# Designing a minibinder against an Ignisphaera exosome protein

The target is an exosome protein from Ignisphaera.

Target sequence: MQSPESRKVTLSEVIISTLCHATENCSKVKQAILNLIPPHIAPSTHIAENTVRGFYGNLITVLEARFKGEEAYSVLKHVANLLSELDRRYVVNSLEIRYDPKANKVFIRIDKQGAYLGKPAVSEGDDTVKLVLSFSMLRSAEGVRKLLEEIFFGKGAQG

Starting binder: DKMYKELKKEGLTKLEKLFLSGDDLKIKKVIKKLKKKYGKKRVKKLLKENSGIFNEYIYYVEQ

Here is the predicted structure of the unmutated complex.
Amino acid sequence: MQSPESRKVTLSEVIISTLCHATENCSKVKQAILNLIPPHIAPSTHIAENTVRGFYGNLITVLEARFKGEEAYSVLKHVANLLSELDRRYVVNSLEIRYDPKANKVFIRIDKQGAYLGKPAVSEGDDTVKLVLSFSMLRSAEGVRKLLEEIFFGKGAQG
Amino acid sequence: DKMYKELKKEGLTKLEKLFLSGDDLKIKKVIKKLKKKYGKKRVKKLLKENSGIFNEYIYYVEQ
């Protein structure tokens, strides 16, 4: 019989990404990403830049930071601590529209202005910072829900 | 391929606008509609030929 840990959903990667439009200040846009990263991790984080040309010729810079393993958990916990309890509950209660079972990923969008100001809020509008949460070991919507509940609302042994 | 030319005209504009918005849920819906109309193969080809913008959307075609 395999251990319970080998049968649980695991968070394997968190990607924080956003776009810097031709008319935007990319330094401010990078700060929106940096604010979602724990302060002890942020200084060593590389934000990848990939400039692409749109169909009509406009330049768009894709900004992306990737975190794996334990850093992925730390980043997601940091974002959870910045989000309001209402937003954390909203994400979990609307998981069916955020979880892609074929990819085993959850997509969460954060208001870009809020992220820049250090006060992130979940947004279903335009102009967002996207969190892509990749899960492994098991493809289970209920397992993903339980793991997100633990990260968003769980506390350590201390009260 | 006449259908692929039609797909390019319809699909590039729609998908680029949604790419700029970052709304993966809408992107997923548009890709599903395009797959129904033009077939999985043509949509995958479109995304791969324009992977600078659409690389992260390719897995939506496989769904």

All structures and effects on binding are computer predictions, not measurements.

## 1. E16→R + E56→F

Binder E16 lies against target G54 and F55 and hydrogen-bonds to the F55 backbone, while binder E56 forms a salt bridge with target K130.

This candidate is expected to be a weaker binder than the starting design, which remains the baseline. Its placement is uncertain, but removing either acid could cost a polar contact.

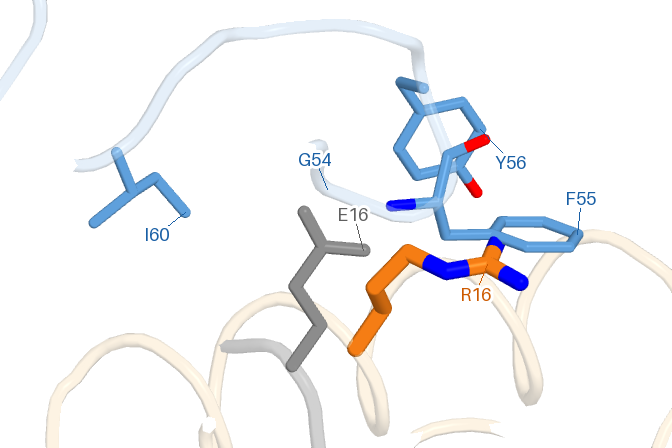
E16→R overlaid on the baseline pose, with the old side chain gray, the new one orange and target G54, F55, Y56 and I60 blue. Only one of the repeated predictions is pictured each time, with dashes for its possible hydrogen bonds; the text goes by what most predictions agree on, which may be fewer bonds.

## 2. D23→E + Q63→R

Binder D23 makes a salt bridge with target R109. Binder Q63 hydrogen-bonds to target D100 and touches K102.

The modelled interaction gets weaker, and neither mutation is kept. No reliable pose emerges. The longer acid may fit poorly, or target K102 may repel the new arginine.

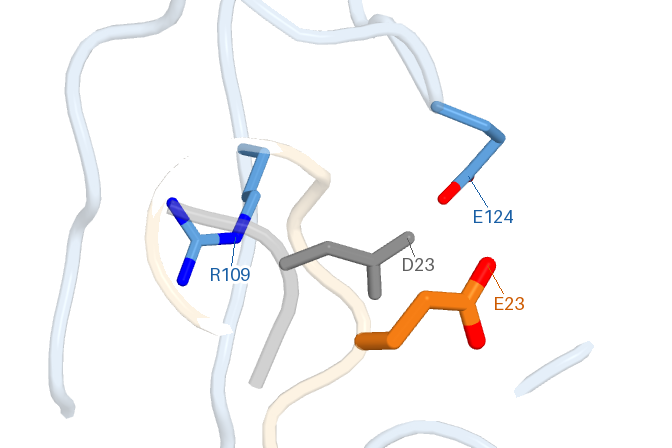
D23→E beside target R109 and E124.

## 3. I53→Y + Q63→L

Binder I53 rests on target G54, and binder Q63 meets target D100 and K102.

A weaker binder is expected, so the baseline stands. With no dependable structure, tyrosine's bulk and leucine's lack of a hydrogen-bonding side chain are both possible causes.

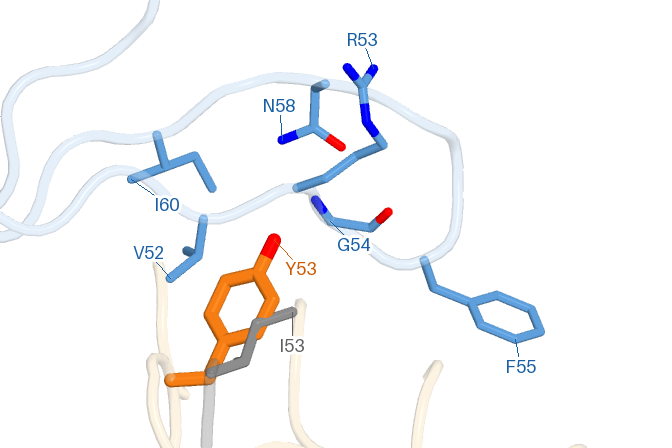
I53→Y near target V52, R53, G54 and F55.

## 4. S21→A

Binder S21 ends the first helix and touches target D126.

The modelled interaction gets stronger, and this candidate becomes the baseline. Binder A21 keeps that contact, and its backbone now hydrogen-bonds to target R109 and T128. A small, helix-favoring residue may help position the main chain for these bonds.

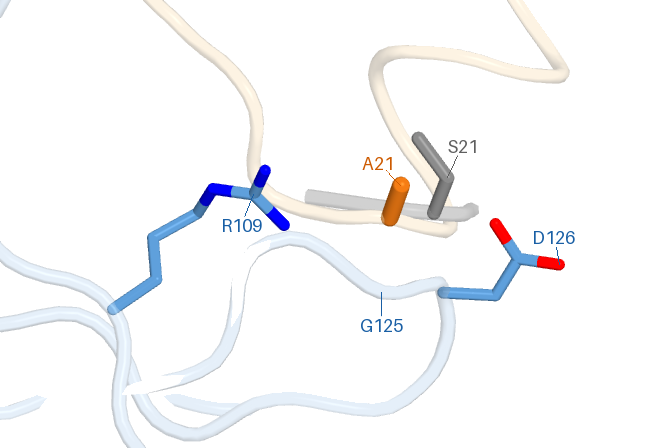
S21→A with target R109, G125 and D126.

## 5. E16→N + D24→S

Binder E16 bonds to the backbone of target F55. Binder D24, in the second helix, touches target F107 and pairs with the charge of K130.

The result is expected to be a much weaker binder and is discarded. It cannot be placed reliably. Both replacements are shorter and neutral, which could undo polar contacts at two separate sites.

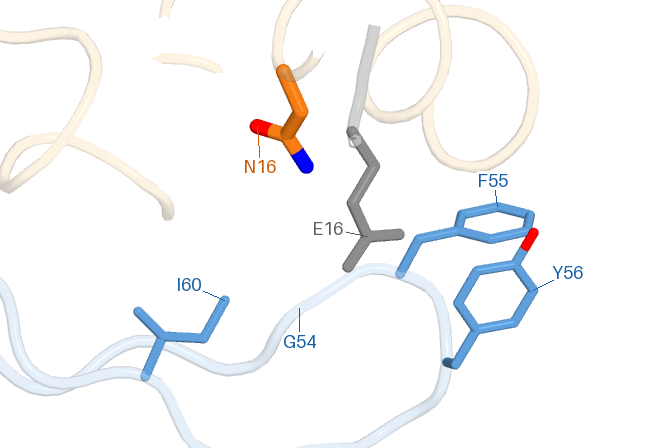
E16→N near target G54, F55, Y56 and I60.

## 6. D24→S + K28→L

Binder D24 and K28 form salt bridges with target K130 and D100, respectively.

Here the modelled interaction gets much weaker, leaving the baseline unchanged. The new contacts are uncertain, but neither replacement can form a salt bridge, suggesting that at least one charge pair matters.

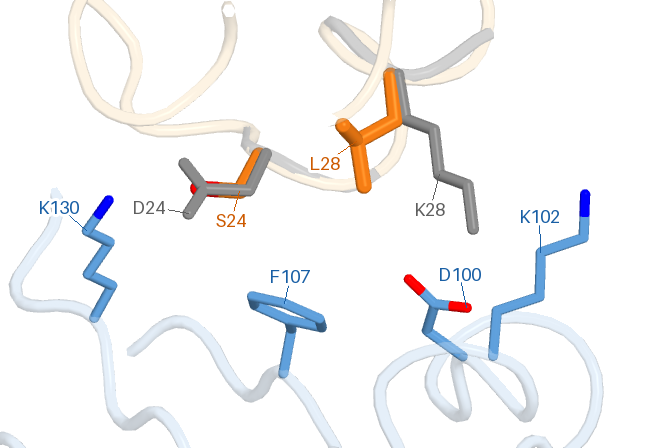
D24→S + K28→L overlaid on the baseline pose, with target D100, K102, F107 and K130.

## 7. E16→T

Only binder E16 changes, at its contact with target G54 and F55.

This candidate is expected to be a far weaker binder and is dropped. Although its pose is unresolved, it isolates position 16. Short, branched threonine probably cannot reach the target backbone as glutamate does, and it suits a helix less well.

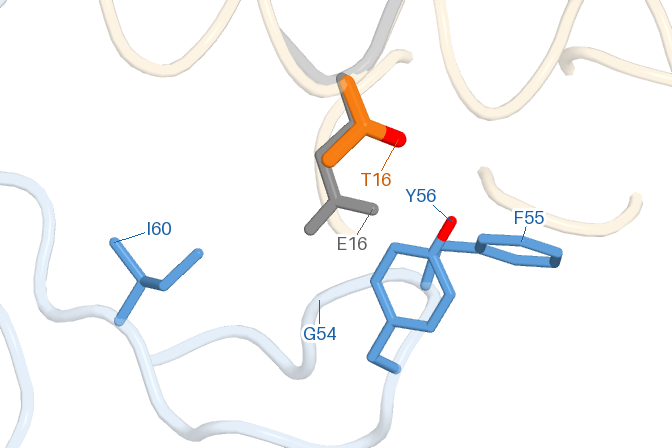
E16→T overlaid on the baseline pose, near target G54, F55 and Y56.

## 8. A21→H

Binder A21 touches target D126 and bonds through its backbone to target R109 and T128.

The modelled interaction becomes far weaker, so alanine stays. No trustworthy pose shows why, though a histidine ring may be too bulky for such a close backbone approach.

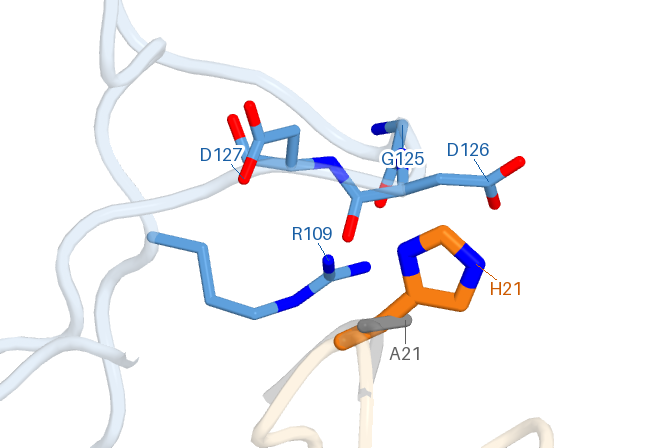
A21→H overlaid on the baseline pose, near target R109, G125 and D126.

## 9. L25→E + I53→S

In the baseline, binder L25 lies against target R98 and F107, and binder I53 against target G54.

A much weaker binder is expected, and both mutations are set aside. The binding geometry is unclear. Each trades a hydrophobic side chain for a polar one, so either could erode packing.

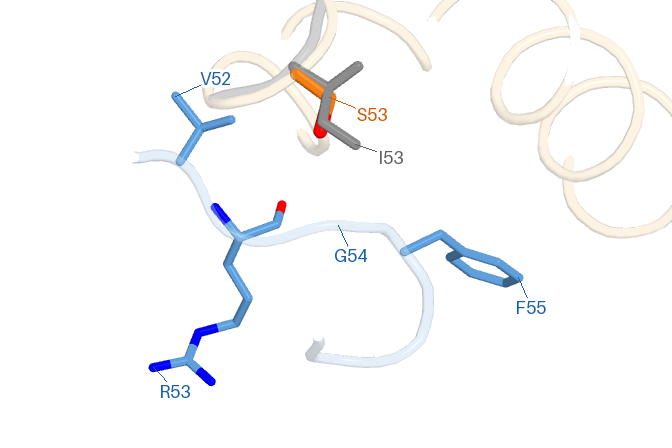
I53→S overlaid on the baseline pose, near target V52, R53 and G54.

## 10. L12→V + E16→Y

Binder L12 and E16, a helical turn apart, both contact target F55.

The modelled interaction gets much weaker, and the baseline holds. There is no reliable pose to inspect. Losing glutamate could suffice, as candidate 7 suggests, but the shorter valine may contribute.

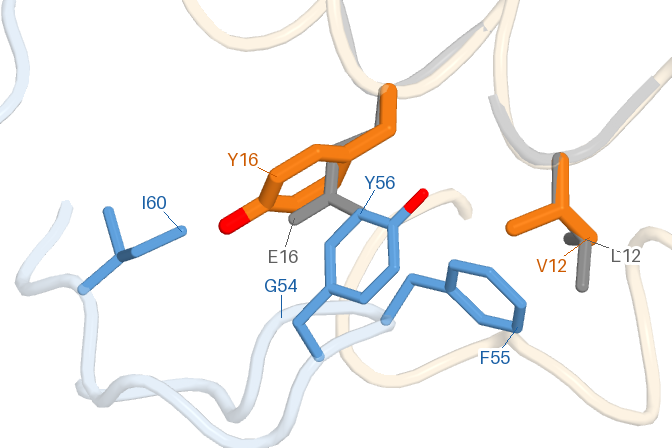
L12→V + E16→Y overlaid on the baseline pose, near target G54, F55 and Y56.

## 11. L12→F + D23→S

Binder L12 touches target F55, while binder D23 pairs with target R109.

This candidate is expected to be a much weaker binder and is not kept. Its placement is uncertain. Losing the salt bridge is a plausible cause, but cannot be separated from the added bulk at position 12.

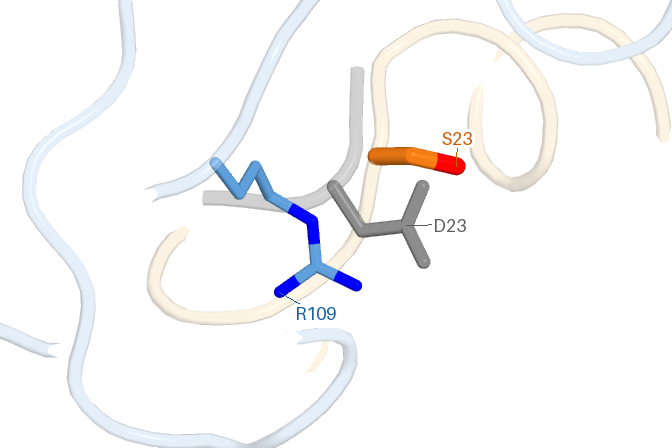
D23→S overlaid on the baseline pose, beside target R109.

## 12. T13→M + G22→M

Binder T13 only grazes target Y56 in the baseline. Binder G22, in the loop after the first helix, makes faint contact with target R109, T128 and K130.

The modelled interaction gets stronger, and both mutations enter the baseline. Binder M22 settles against target S17, T18, L19 and K130, whereas binder M13 just brushes target F55 and Y56. Filling the space beside the target's strands is the likelier explanation, though neither mutation is tested alone.

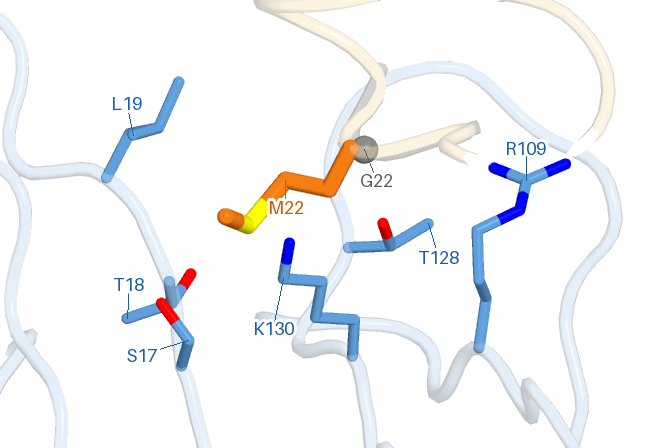
G22→M with target S17, T18, L19 and K130.

## 13. F54→R

Binder F54, in the fourth helix, has no lasting contact with the target.

A far weaker binder is expected, so phenylalanine remains. The pose is unresolved, and direct contacts do not explain the loss. A charge here might disturb the binder's own packing.

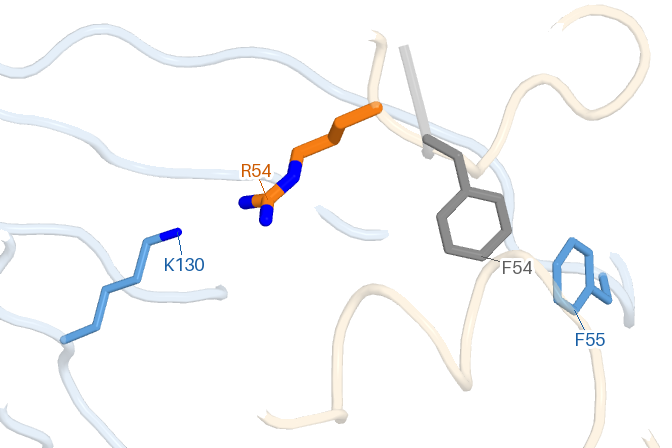
F54→R overlaid on the baseline pose, with target F55 and K130.

## 14. A21→M + F54→I

Binder A21 meets target R109, D126 and T128, while binder F54 has no regular partner on the target.

The modelled interaction gets weaker, and the pair is dropped. Binder M21 preserves alanine's contacts and binder I54 gains none, so the contacts offer no explanation. Crowding at 21 or loss of the ring at 54 may be responsible.

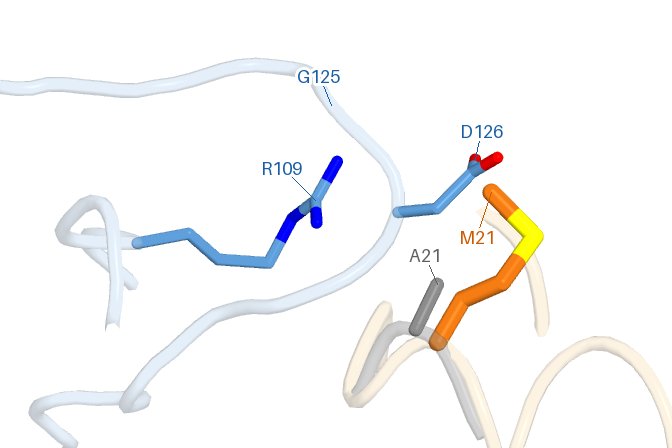
A21→M near target R109, G125 and D126.

## 15. M22→Y

Binder M22 sits against target S17, T18, L19 and K130.

With tyrosine, the design is expected to be a much weaker binder, so methionine stays. Binder Y22 keeps those neighbors and adds a hydrogen bond to target S17, but binder K28 loses its packing against target D100. The rigid ring may shift the binder, costing more than the new bond provides.

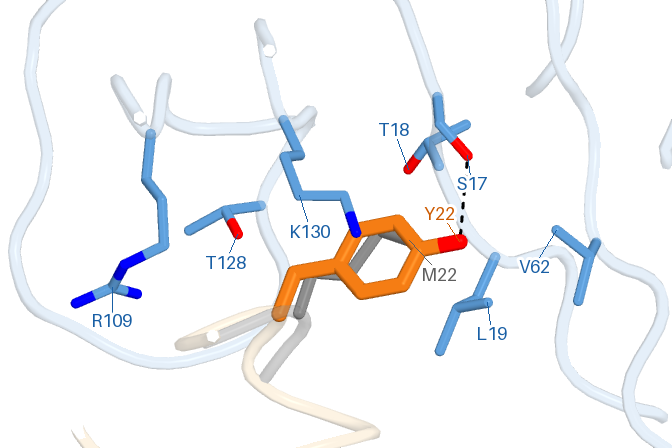
M22→Y among target S17, T18, L19 and K130.

## 16. E16→D + G52→S

Binder E16 contacts target G54 and F55, and binder G52 skims target V52.

The modelled interaction gets far weaker, and neither mutation is retained. Binder D16 still bonds to target F55 but no longer touches G54. Binder S52 gains a hydrogen bond to the backbone of target R53, while binder A21 loses contact with target D126. Either mutation might pull the binder slightly out of position.

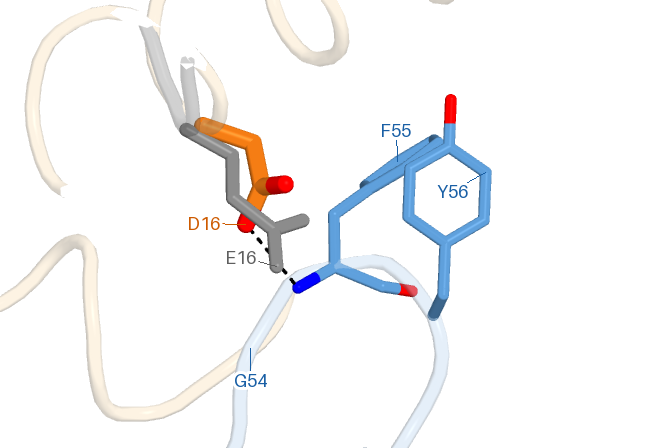
E16→D beside target G54, F55 and Y56.

## 17. L12→W + N50→L

Binder L12 leans on target F55. Binder N50, in a loop, makes no persistent target contact.

This candidate is expected to be a weaker binder, leaving the baseline in place. Binder W12 reaches target G54 as well as F55, binder L50 finds no partner, and binder E56 regains its salt bridge with target K130. These gains do not explain the decline, which might reflect tryptophan's bulk or an altered loop.

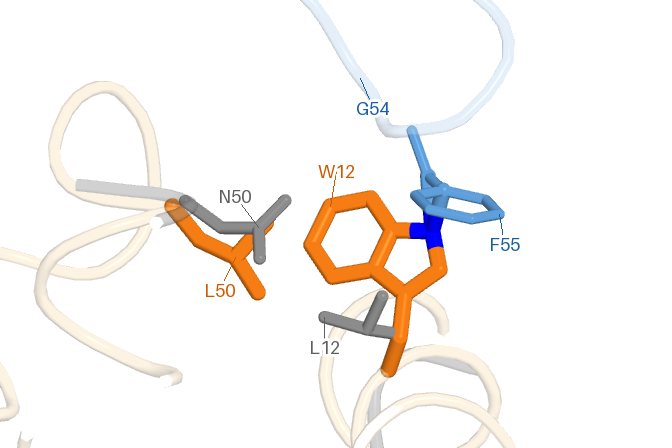
L12→W + N50→L with target G54 and F55.

## 18. F54→Y

Binder F54, which lacks a stable target contact, gains a hydroxyl group.

The modelled interaction is essentially unchanged, and the baseline keeps phenylalanine. Binder Y54 also stays out of regular contact. Together with candidates 13 and 14, this suggests that an aromatic ring here supports the binder's own structure.

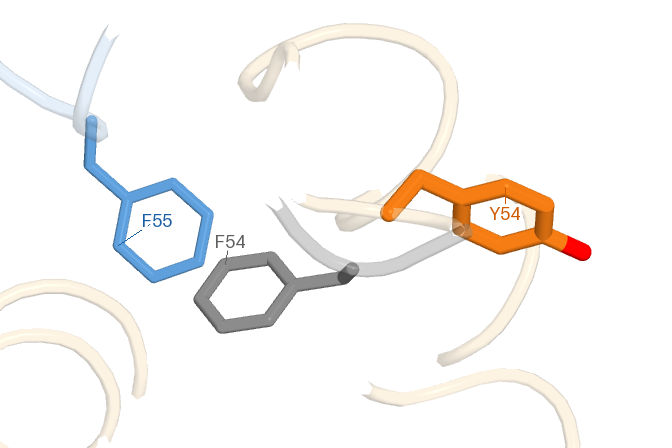
F54→Y with target F55.

## 19. L25→M + I53→M

Binder L25 touches target R98 and F107, and binder I53 now touches target R53 and G54.

This candidate is expected to be a stronger binder, and both mutations are kept. Binder M25 spreads across target I97, R98, Y99, D100 and F107, while binder M53 touches only target G54. Elsewhere, binder F19 gains contact with target V52, and binder L20 with target L19. Flexible methionine may fit the surface better, though the two mutations' contributions cannot be separated.

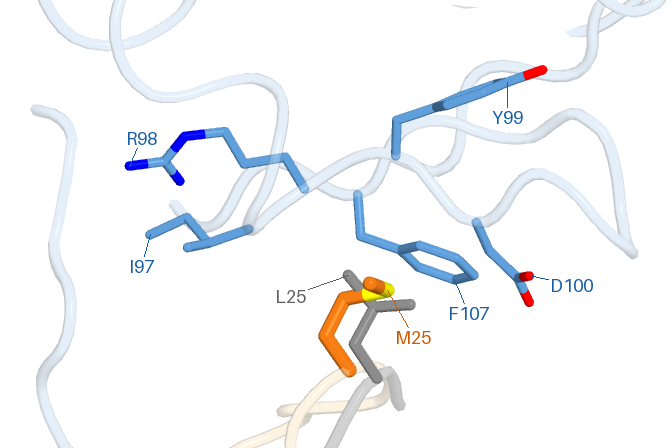
L25→M against target I97, R98, Y99, D100 and F107.

## What this target wants from a binder

The best design is candidate 19, carrying T13→M + S21→A + G22→M + L25→M + I53→M. Its interface is predicted with confidence, and it is expected to be a much stronger binder than the starting design.

Final binder: DKMYKELKKEGLMKLEKLFLAMDDMKIKKVIKKLKKKYGKKRVKKLLKENSGMFNEYIYYVEQ

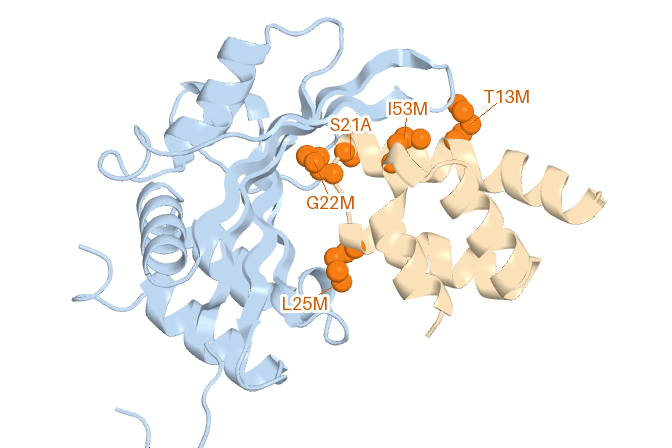
The final complex, with the target pale blue, the binder pale orange and side chains that differ from the start as orange spheres.

Along the binder's first helix, the predictions favor glutamate at 16, bonded to the backbone of target F55. Every candidate replacing it fares worse, although only threonine is tested alone. Binder L12 and M13 cover target F55, with M13 also reaching Y56. Binder F19 and L20, never varied, give hydrophobic contact with target L19 and I60.

At binder position 21, the predictions favor small alanine, with its backbone bonded to target R109 and T128. They favor flexible methionine at 22, against the target strand S17 to L19, and at 25, against target I97 to D100 and F107, though each arrives with a second mutation. Binder position 53 appears to suit a nonaromatic hydrophobic residue, and 54 an aromatic one.

The predictions also favor keeping binder D23, D24 and K28 paired with target R109, K130 and D100, respectively. They argue against removing these charges, adding bulk at binder position 21, putting tyrosine at 22 or arginine at 54, and making 25 and 53 polar together.